Biochemist: One arginine, on a loop of the target, has four binder side chains gathered around it. The target is a phosphotransferase enzyme family protein from Paenibacillaceae, and the design is a 70-residue minibinder.

The target sequence is: MNDSHPDLKNIPDSGEPIAARSVLRPSYVKRRLSGLYEAGDWTECRYWLRGLNDTYRVRTEDGGRYMLRVYRADVRESDVVFELELLERLQGKLTDASSAAVSPAVRLADGSLYTALQAPEGVRFAALFREAEGAEDLMQDEESCIAFGRSAAELHAAMDEIAPELAAGDFAASSGSVREYALADGSYARRAAADAETLLRAPLRMILAYIGEDHSEANFLRSYAQELEKAAAEAAAGGLDFGICHGDMHGNNNALRQGDRFAHFDFEFAAPGWRAWDVAQFKNRKRQSSEQIEPLWQAFLQGYRYVRPFSAADEAAVSIFTVIRRFWTMGLDAEISPVLDGELDYGEDWLHDFIQEFRENSFGKAVMDLKTS

The starting binder is: MDPDFEYTFFLQRFGDERKMNDKQIEKFLKKLEKGEVEELSDDEDDDDYREIKFKSIDGNYKVYVQIKRK

The two are predicted to dock like this:
Amino acid sequence: MNDSHPDLKNIPDSGEPIAARSVLRPSYVKRRLSGLYEAGDWTECRYWLRGLNDTYRVRTEDGGRYMLRVYRADVRESDVVFELELLERLQGKLTDASSAAVSPAVRLADGSLYTALQAPEGVRFAALFREAEGAEDLMQDEESCIAFGRSAAELHAAMDEIAPELAAGDFAASSGSVREYALADGSYARRAAADAETLLRAPLRMILAYIGEDHSEANFLRSYAQELEKAAAEAAAGGLDFGICHGDMHGNNNALRQGDRFAHFDFEFAAPGWRAWDVAQFKNRKRQSSEQIEPLWQAFLQGYRYVRPFSAADEAAVSIFTVIRRFWTMGLDAEISPVLDGELDYGEDWLHDFIQEFRENSFGKAVMDLKTS
Amino acid sequence: MDPDFEYTFFLQRFGDERKMNDKQIEKFLKKLEKGEVEELSDDEDDDDYREIKFKSIDGNYKVYVQIKRK
Repeated sequence: MNDSHPDLKNIPDSGEPIAARSVLRPSYVKRRLSGLYEAGDWTECRYWLRGLNDTYRVRTEDGGRYMLRVYRADVRESDVVFELELLERLQGKLTDASSAAVSPAVRLADGSLYTALQAPEGVRFAALFREAEGAEDLMQDEESCIAFGRSAAELHAAMDEIAPELAAGDFAASSGSVREYALADGSYARRAAADAETLLRAPLRMILAYIGEDHSEANFLRSYAQELEKAAAEAAAGGLDFGICHGDMHGNNNALRQGDRFAHFDFEFAAPGWRAWDVAQFKNRKRQSSEQIEPLWQAFLQGYRYVRPFSAADEAAVSIFTVIRRFWTMGLDAEISPVLDGELDYGEDWLHDFIQEFRENSFGKAVMDLKTS
Repeated sequence: MDPDFEYTFFLQRFGDERKMNDKQIEKFLKKLEKGEVEELSDDEDDDDYREIKFKSIDGNYKVYVQIKRK
């Protein structure tokens, strides 16, 4: 008779988690989290979406409708805290008369904004949100774009009011990429600004790690990122609106129309940054025809300017940030693809398509001209 | 497919939307035929425009199909 378990103690301890990103069973999630909220017991927990985070659809006995976000394993807790605290304060600044709405996290019964789940890869943070009502608006007419522009400006105005309330941060000046925010309980939230490091240098590192440092396109990508950084620095030297941004304000599937209002979602990229970066996300949308994009953009700006200023310098900078968004997106793809091994990712031509896009704009042409001079 | 209409497919993943190429469209249509995607909405603006939104059963992606009169 063998009196011992298998020799599990002989397995080398590498310290590396055995899973990069697990899909937690809904029954496990429900068992751990049902009853931790005042909304009553959970009658349904269904895996819904694998994006940057995992999302579960939750229903409760009292008829409540919720979405649970299980954060990706490599999220920093301080980034979770920043997002959730920001949402609470935004909700406090926006009224029924506002064109913008947000959905703060549902607090646990103990008052916490988020909790933790044990997973094979370690601790995963989780936050519960009420399921939003409303419908996606493609914003293919001027009225919708004016309304969305008003809502974007109201978010930025509310964020300007919130910045001093965080007390420890300096949103007008930065001695580095990371900002600290003092919280009421004496702890701190930390958040990296959406600056050249975040928008360009880190994305470049992710791209080069993915394709290889000595890939034939690597030097073009290095020079291209330098051209974009130079252009952003030149625009910013003239004074651009800088403050807390949504960080991903494209409005497609992360804003829902509710009568006269837009409810905004997906604040996981919220950070101090240029407001021109934020509104550039609207202009860089793909489902609108290119012939319509300029009139719709002007309608957006009309709505925005009804609420708060958007200077000529900010407006001029938008074209730079629409290009930077594309480079940043390539970097995000490179960061995420090795973890997820997606079946319907962006395809075999991913690198070629981005390089072709970049070579065809004025910044890519400038790089090519430097190489021939 | 109706010859009076143009069909455009967009893949949405990680908050980014991209026009699908022919290989991606073929893979999606096979998944649709196999019942591996769930229709989320079917929005028709008028006789000239329609958009159908799908989600994969496994939750990894969404596909938007825009149908416009030529």

How do they meet?

Structural biologist: That is target Arg287, touched by binder Phe10, Glu17, Glu51 and Tyr64. The binder's strands also reach target Trp48 and Leu138, while its loop residue Phe14 rests on a hydrophobic patch. All these structures are computed models, and the binding outcomes are predictions drawn from them, not measurements. Each mutant is compared with its parent, the best design so far.

Biochemist: Up, down or flat: how does p.Arg18Lys/p.Tyr61Glu affect binding?

Structural biologist: Flat, by prediction. Binder strand residue 18 loses its salt bridge to target Asp333 and its packing against Tyr346 and Phe354. Binder loop residue 61 trades contact with target Leu344 for hydrogen bonds to the backbone of Asp345 and Tyr346. The pose shifts and binder Arg13 takes over the salt bridge, which may compensate. The parent stays.

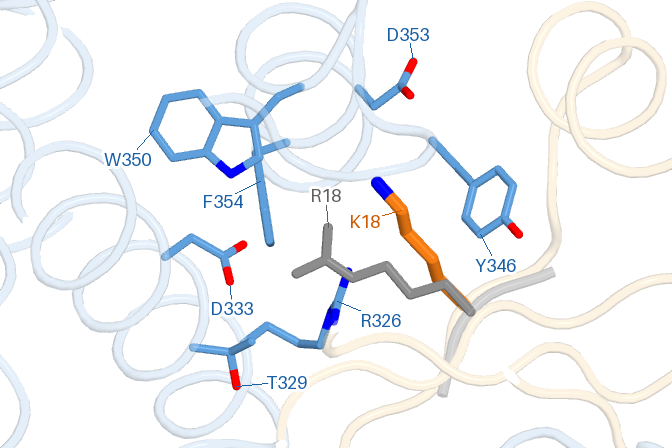
Binder p.Arg18Lys, with the old side chain gray, the new one orange, and target residues including Asp333 and Tyr346 blue. In every panel, a dashed line is a polar contact in that particular model; the discussion ignores those that don't recur across predictions.

Biochemist: What's the verdict on p.Phe10Trp/p.Glu17Asp/p.Glu26Lys/p.Lys53Leu?

Structural biologist: Favourable: predicted binding improves, making this the parent. On the binder's strands, Trp10 lays a larger ring against target Lys286 and Arg287, and Asp17 keeps the salt bridge to Arg287 but drops a hydrogen bond to Asn252. Binder residue 53 loses its salt bridge to target Glu136, which now hydrogen-bonds with binder Tyr64. Helix residue 26 makes no lasting contact either way. The larger ring may help, but no mutation can be credited alone.

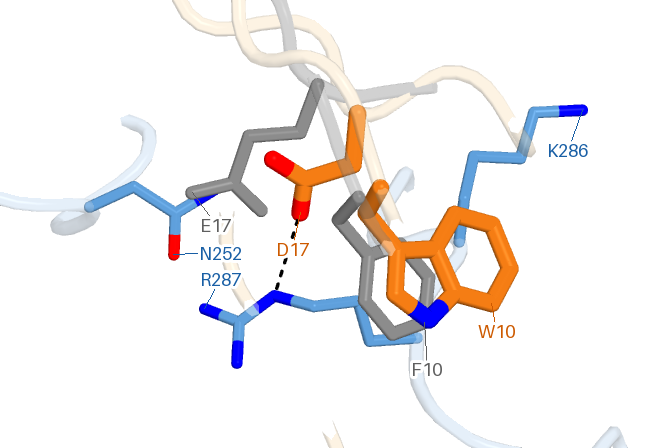
Binder p.Glu17Asp/p.Phe10Trp with target Asn252, Lys286 and Arg287.

Biochemist: True or false: p.Asp45Tyr changes binding very little.

Structural biologist: True, as modelled. Asp45, on the binder's third strand, only grazes target Gln140, whereas tyrosine lies against target Leu138 and hydrogen-bonds to its backbone. Why the added contacts bring no clear benefit is unexplained, and the parent stands.

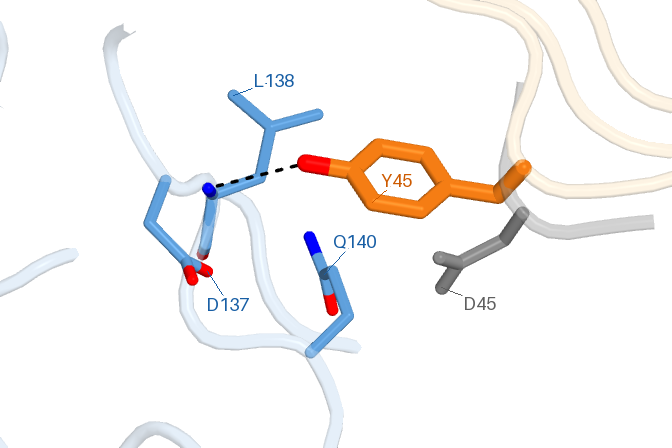
Binder p.Asp45Tyr with target Asp137, Leu138 and Gln140.

Biochemist: Is binding better after p.Leu11Tyr/p.Glu38Asp, or not?

Structural biologist: Not better; the prediction is about the same, so neither is kept. Binder strand residue 11 goes from brushing target Asp345 to brushing Leu344. The shorter acid at binder position 38 still pairs with target Arg46, suggesting that either length serves.

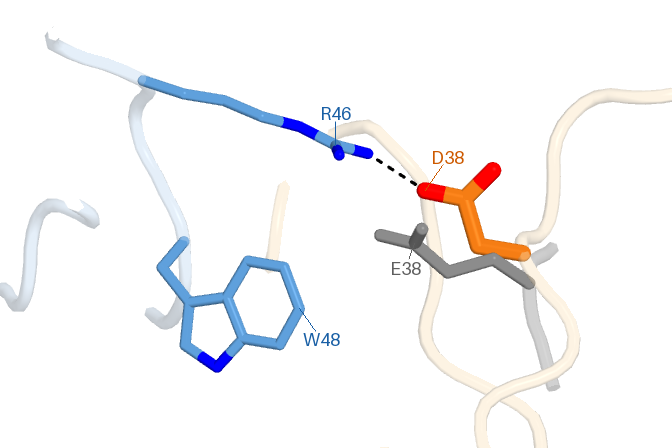
Binder p.Glu38Asp with target Arg46 and Trp48.

Biochemist: Is the p.Asp17Ser/p.Gln24Met/p.Tyr64Met/p.Gln66Met mutant a better binder than the parent?

Structural biologist: No, it's predicted to be far poorer, with no reliable placement on the target. In the parent, binder Asp17, Tyr64 and Gln66 all touch target Arg287, and helix residue Gln24 hydrogen-bonds to the backbone of target Asp345. Stripping a charge, a ring and a hydrogen bond from around one arginine is plausibly too much.

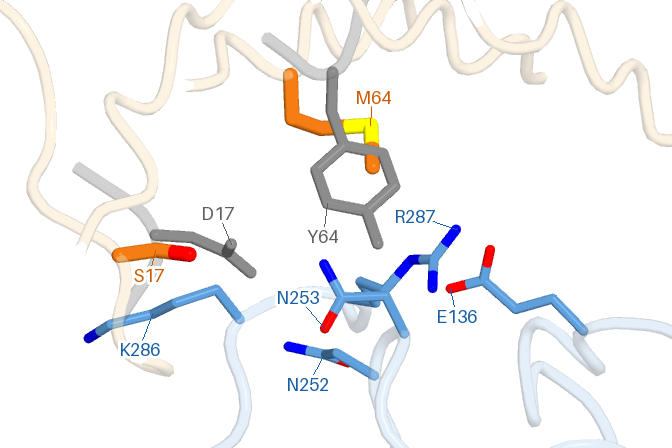
Binder p.Asp17Ser/p.Tyr64Met with target Glu136, Lys286 and Arg287.

Biochemist: Following p.Gln12Leu/p.Arg18His/p.Leu40Val/p.Glu51Val, how does the binder compare with the parent?

Structural biologist: It is expected to bind far worse, and no trustworthy complex emerges. The four original strand residues supply, respectively, a hydrogen bond to target Asn253, a salt bridge to Asp333, packing against Trp48 and a salt bridge to Arg287. Their replacements probably cannot sustain that network, though the blame can't be apportioned.

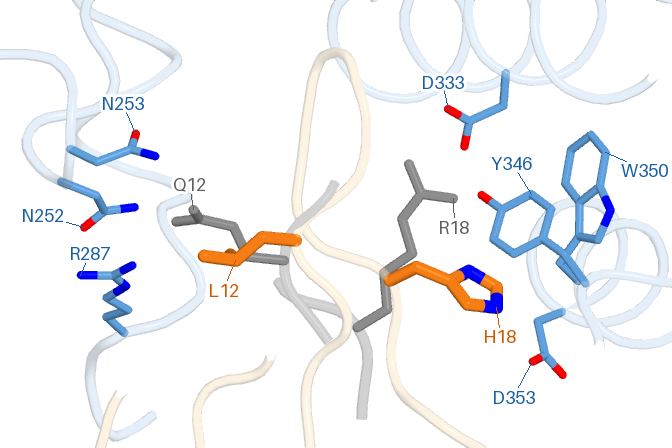
Binder p.Arg18His/p.Gln12Leu with target Asn253, Asp333 and Tyr346.

Biochemist: Does p.Asp16Ile send binding up, down or leave it flat?

Structural biologist: Down, in the prediction. On the binder's second strand, isoleucine preserves contact with target Thr329 but cannot replace the salt bridge to Arg326. That loss seems to outweigh some new packing elsewhere, and Asp16 stays.

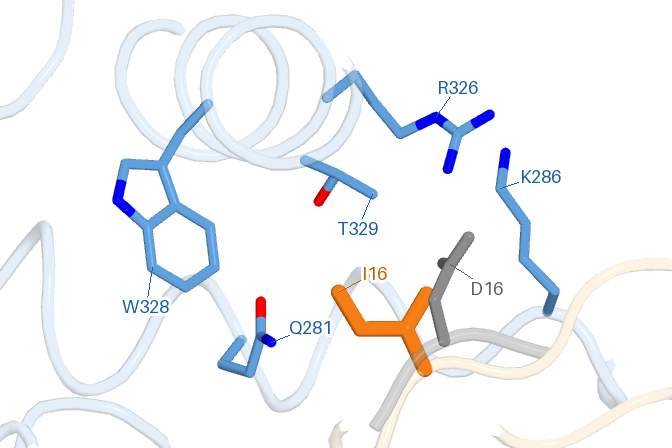
Binder p.Asp16Ile with target Lys286, Arg326 and Thr329.

Biochemist: What's the verdict on p.Asp45Tyr/p.Tyr49Phe?

Structural biologist: Favourable: computed binding improves, and both carry forward. These positions on neighbouring binder strands hardly reach the target in the parent; now both rings press against target Leu138. Since p.Asp45Tyr alone makes little difference, removing the hydroxyl at 49 appears to matter, by itself or together with Tyr45. A less polar ring may suit the leucine better.

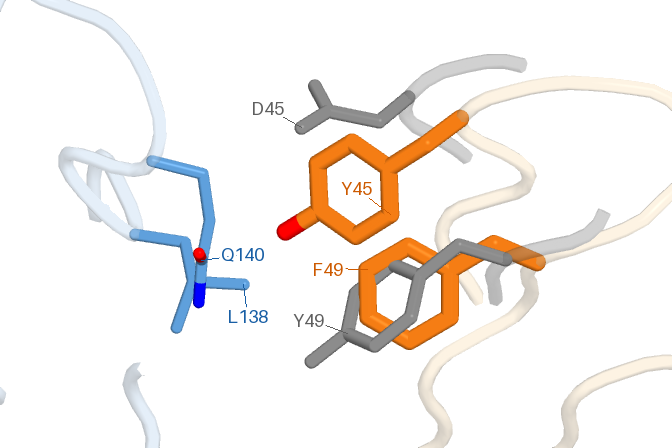
Binder p.Tyr49Phe/p.Asp45Tyr with target Leu138 and Gln140.

Biochemist: True or false: p.Trp10Ser leaves binding much as it is.

Structural biologist: False; predicted binding deteriorates sharply, and the binder has no dependable pose. Its Trp10 rests against the long side chains of target Lys286 and Arg287, which serine is presumably too small to cover. This single mutation argues strongly for keeping the ring.

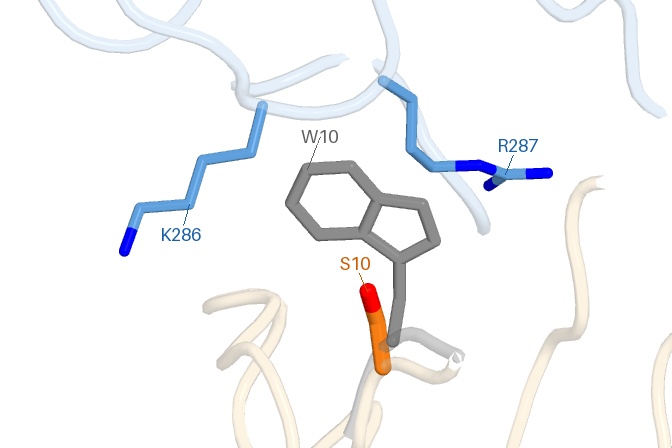
Binder p.Trp10Ser with target Lys286 and Arg287.

Biochemist: Is binding better after p.Glu38Tyr/p.Tyr45Leu, or not?

Structural biologist: Not. It's modelled as far worse. Binder Leu45 still touches target Leu138, but position 38 loses its salt bridge to target Arg46, and binder Lys55 comes away from target Trp48. The missing acid is a reasonable suspect, although the two mutations aren't separated. Neither is kept.

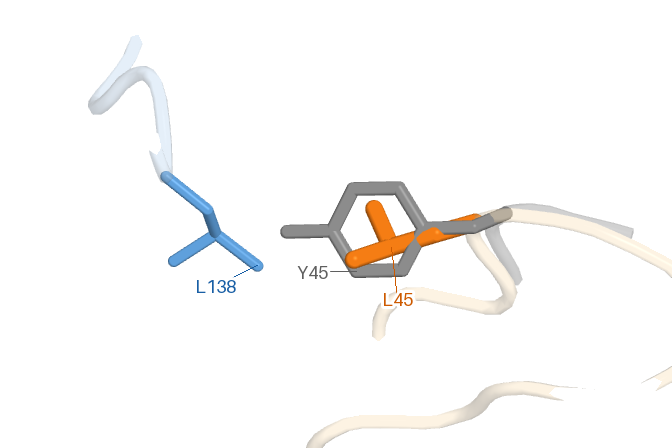
Binder p.Tyr45Leu with target Leu138.

Biochemist: Is the p.Val37Phe/p.Asp43Lys version a better binder than the parent?

Structural biologist: Yes, it's predicted to be better, and becomes the parent. Neither original residue, both on the third strand, holds a steady target contact. Now binder Phe37 skims target Leu344, and binder Lys43 hydrogen-bonds to the backbone of target Glu136. A positive charge plausibly suits the target's acidic Glu136 and Asp137, but either mutation could contribute.

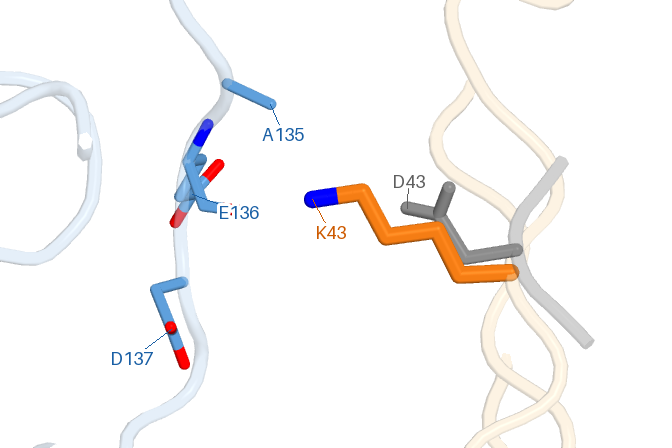
Binder p.Asp43Lys with target Ala135, Glu136 and Asp137.

Biochemist: Following p.Gln12His, how does binding compare?

Structural biologist: The mutant is expected to bind better, so it takes over as parent. On the first strand, histidine retains glutamine's hydrogen bond to target Asn253. The pose shifts: binder Phe14 gains packing against target Arg50 and Leu344, and binder Asp17 gains a backbone hydrogen bond to target Lys286, while binder Leu11 and Arg13 lose contacts. The benefit may come from that resettling.

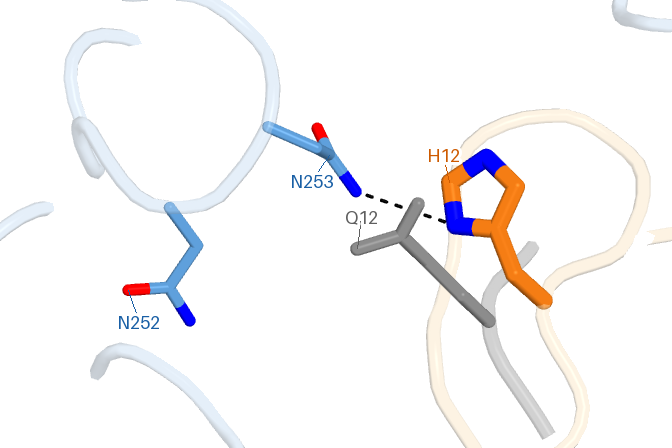
Binder p.Gln12His with target Asn252 and Asn253.

Biochemist: Up, down or flat for p.Gln66Asp?

Structural biologist: Down, as computed. This residue on the binder's fifth strand exchanges a hydrogen bond to the backbone of target Arg287 for a salt bridge with its side chain. Binder Asp17 and Glu51 already pair with that arginine, so a third acid may add less than the exchange costs. Binder Phe14 also loses its new contacts. Gln66 stays.

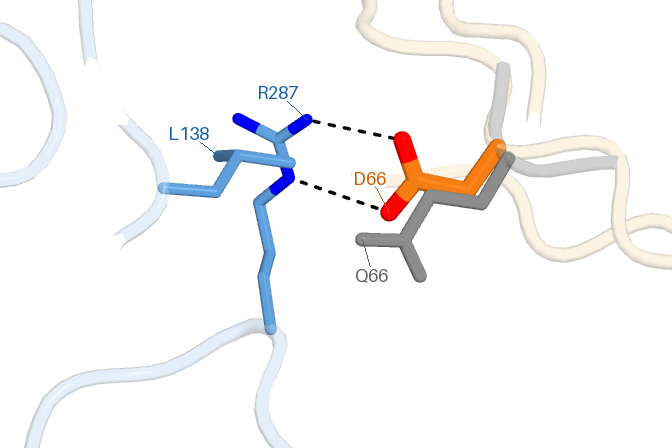
Binder p.Gln66Asp with target Leu138 and Arg287.

Biochemist: And the verdict on p.Glu38Trp/p.Tyr45Asn?

Structural biologist: Unfavourable, with much weaker predicted binding. Neither new side chain holds on to the target, so the salt bridge to target Arg46 goes, along with contacts to target Leu138 and Gln140. Again the acid at binder position 38 disappears together with Tyr45, and either loss could be responsible.

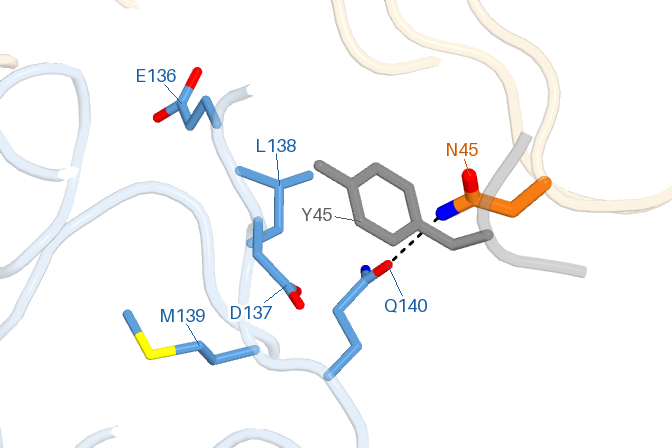
Binder p.Tyr45Asn with target Asp137, Leu138 and Gln140.

Biochemist: True or false: p.Tyr64Phe changes binding very little.

Structural biologist: False; modelled binding deteriorates. The ring on the binder's fifth strand still lies against target Arg287, but without its hydroxyl it cannot hydrogen-bond to target Glu136. That probably contributes, though binder Phe14 also rearranges its contacts. The parent is retained.

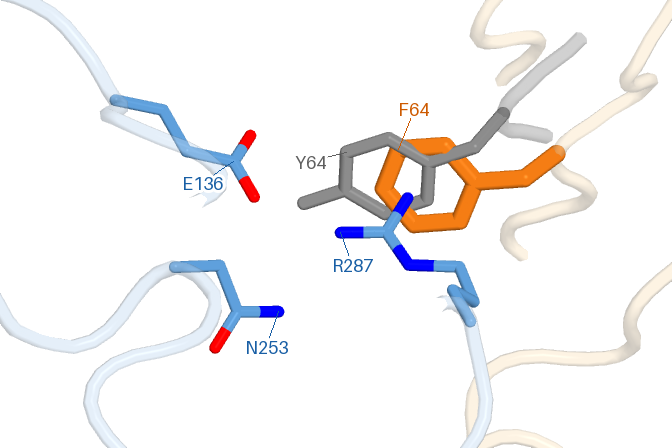
Binder p.Tyr64Phe with target Glu136, Asn253 and Arg287.

Biochemist: Is binding better after p.Asp17Ala/p.Glu38Asp/p.Lys43Phe/p.Gly59Ser, or not?

Structural biologist: Not. The prediction is far worse, with no credible bound arrangement. In the parent, binder Asp17 and Lys43 form salt bridges to target Arg287 and Asp137, which alanine and phenylalanine cannot make. Binder Gly59 pairs backbone to backbone with target Arg50, and serine might strain that loop. Asp38 is tolerated in an earlier mutant, making it a less likely culprit.

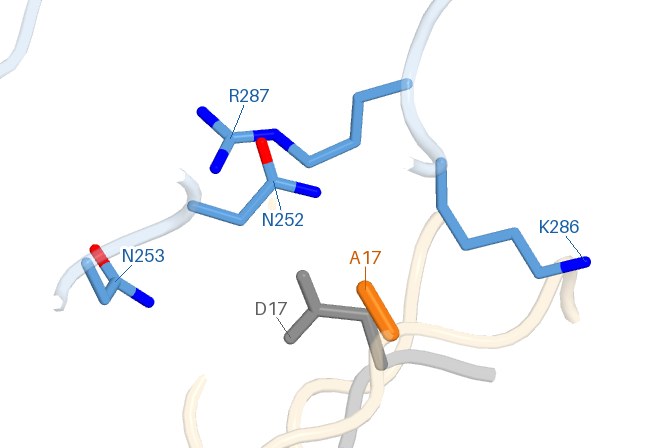
Binder p.Asp17Ala with target Asn252, Lys286 and Arg287.

Biochemist: Which design is best overall?

Structural biologist: The one carrying p.Phe10Trp/p.Gln12His/p.Glu17Asp/p.Glu26Lys/p.Val37Phe/p.Asp43Lys/p.Asp45Tyr/p.Tyr49Phe/p.Lys53Leu. It is predicted to bind far better than the starting design, with a confidently modelled interface.

Its sequence is: MDPDFEYTFWLHRFGDDRKMNDKQIKKFLKKLEKGEFEELSDKEYDDDFREILFKSIDGNYKVYVQIKRK

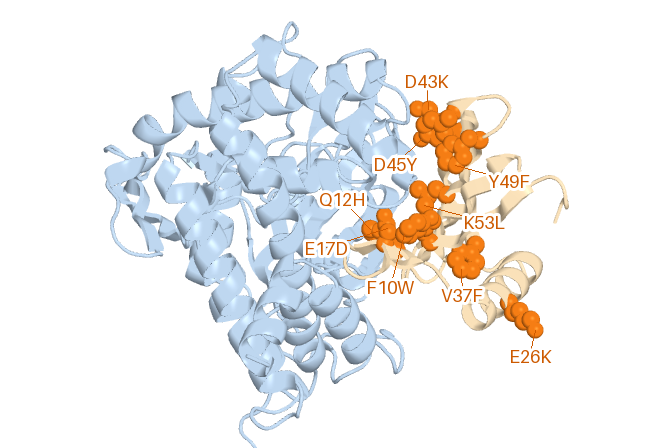
The whole final complex, with the target pale blue, the binder pale orange, and side chains that differ from the start as orange spheres.

Biochemist: What does this target want from a binder?

Structural biologist: The predictions favour surrounding target Lys286 and Arg287 with mixed chemistry: a large aromatic at binder position 10, acids at 16, 17 and 51, glutamine at 66 for the backbone, and tyrosine at 64, whose hydroxyl reaches target Glu136. Histidine at 12 suits target Asn253.

Further out, they favour binder Tyr45 and Phe49 together over target Leu138, a lysine at 43 near target Asp137, and an acid at 38 facing target Arg46. The best model also keeps binder Phe14 against target Leu340 and Leu344, binder Leu40 on target Trp48, and binder Arg18 paired with target Asp333, though none of those three is mutated alone.

They count against shrinking position 10 to serine, making 16 hydrophobic, removing the hydroxyl at 64 or adding an acid at 66. They also disfavour replacing the acid at 38 and the ring at 45 together, or trading several polar contacts for hydrophobic side chains at once.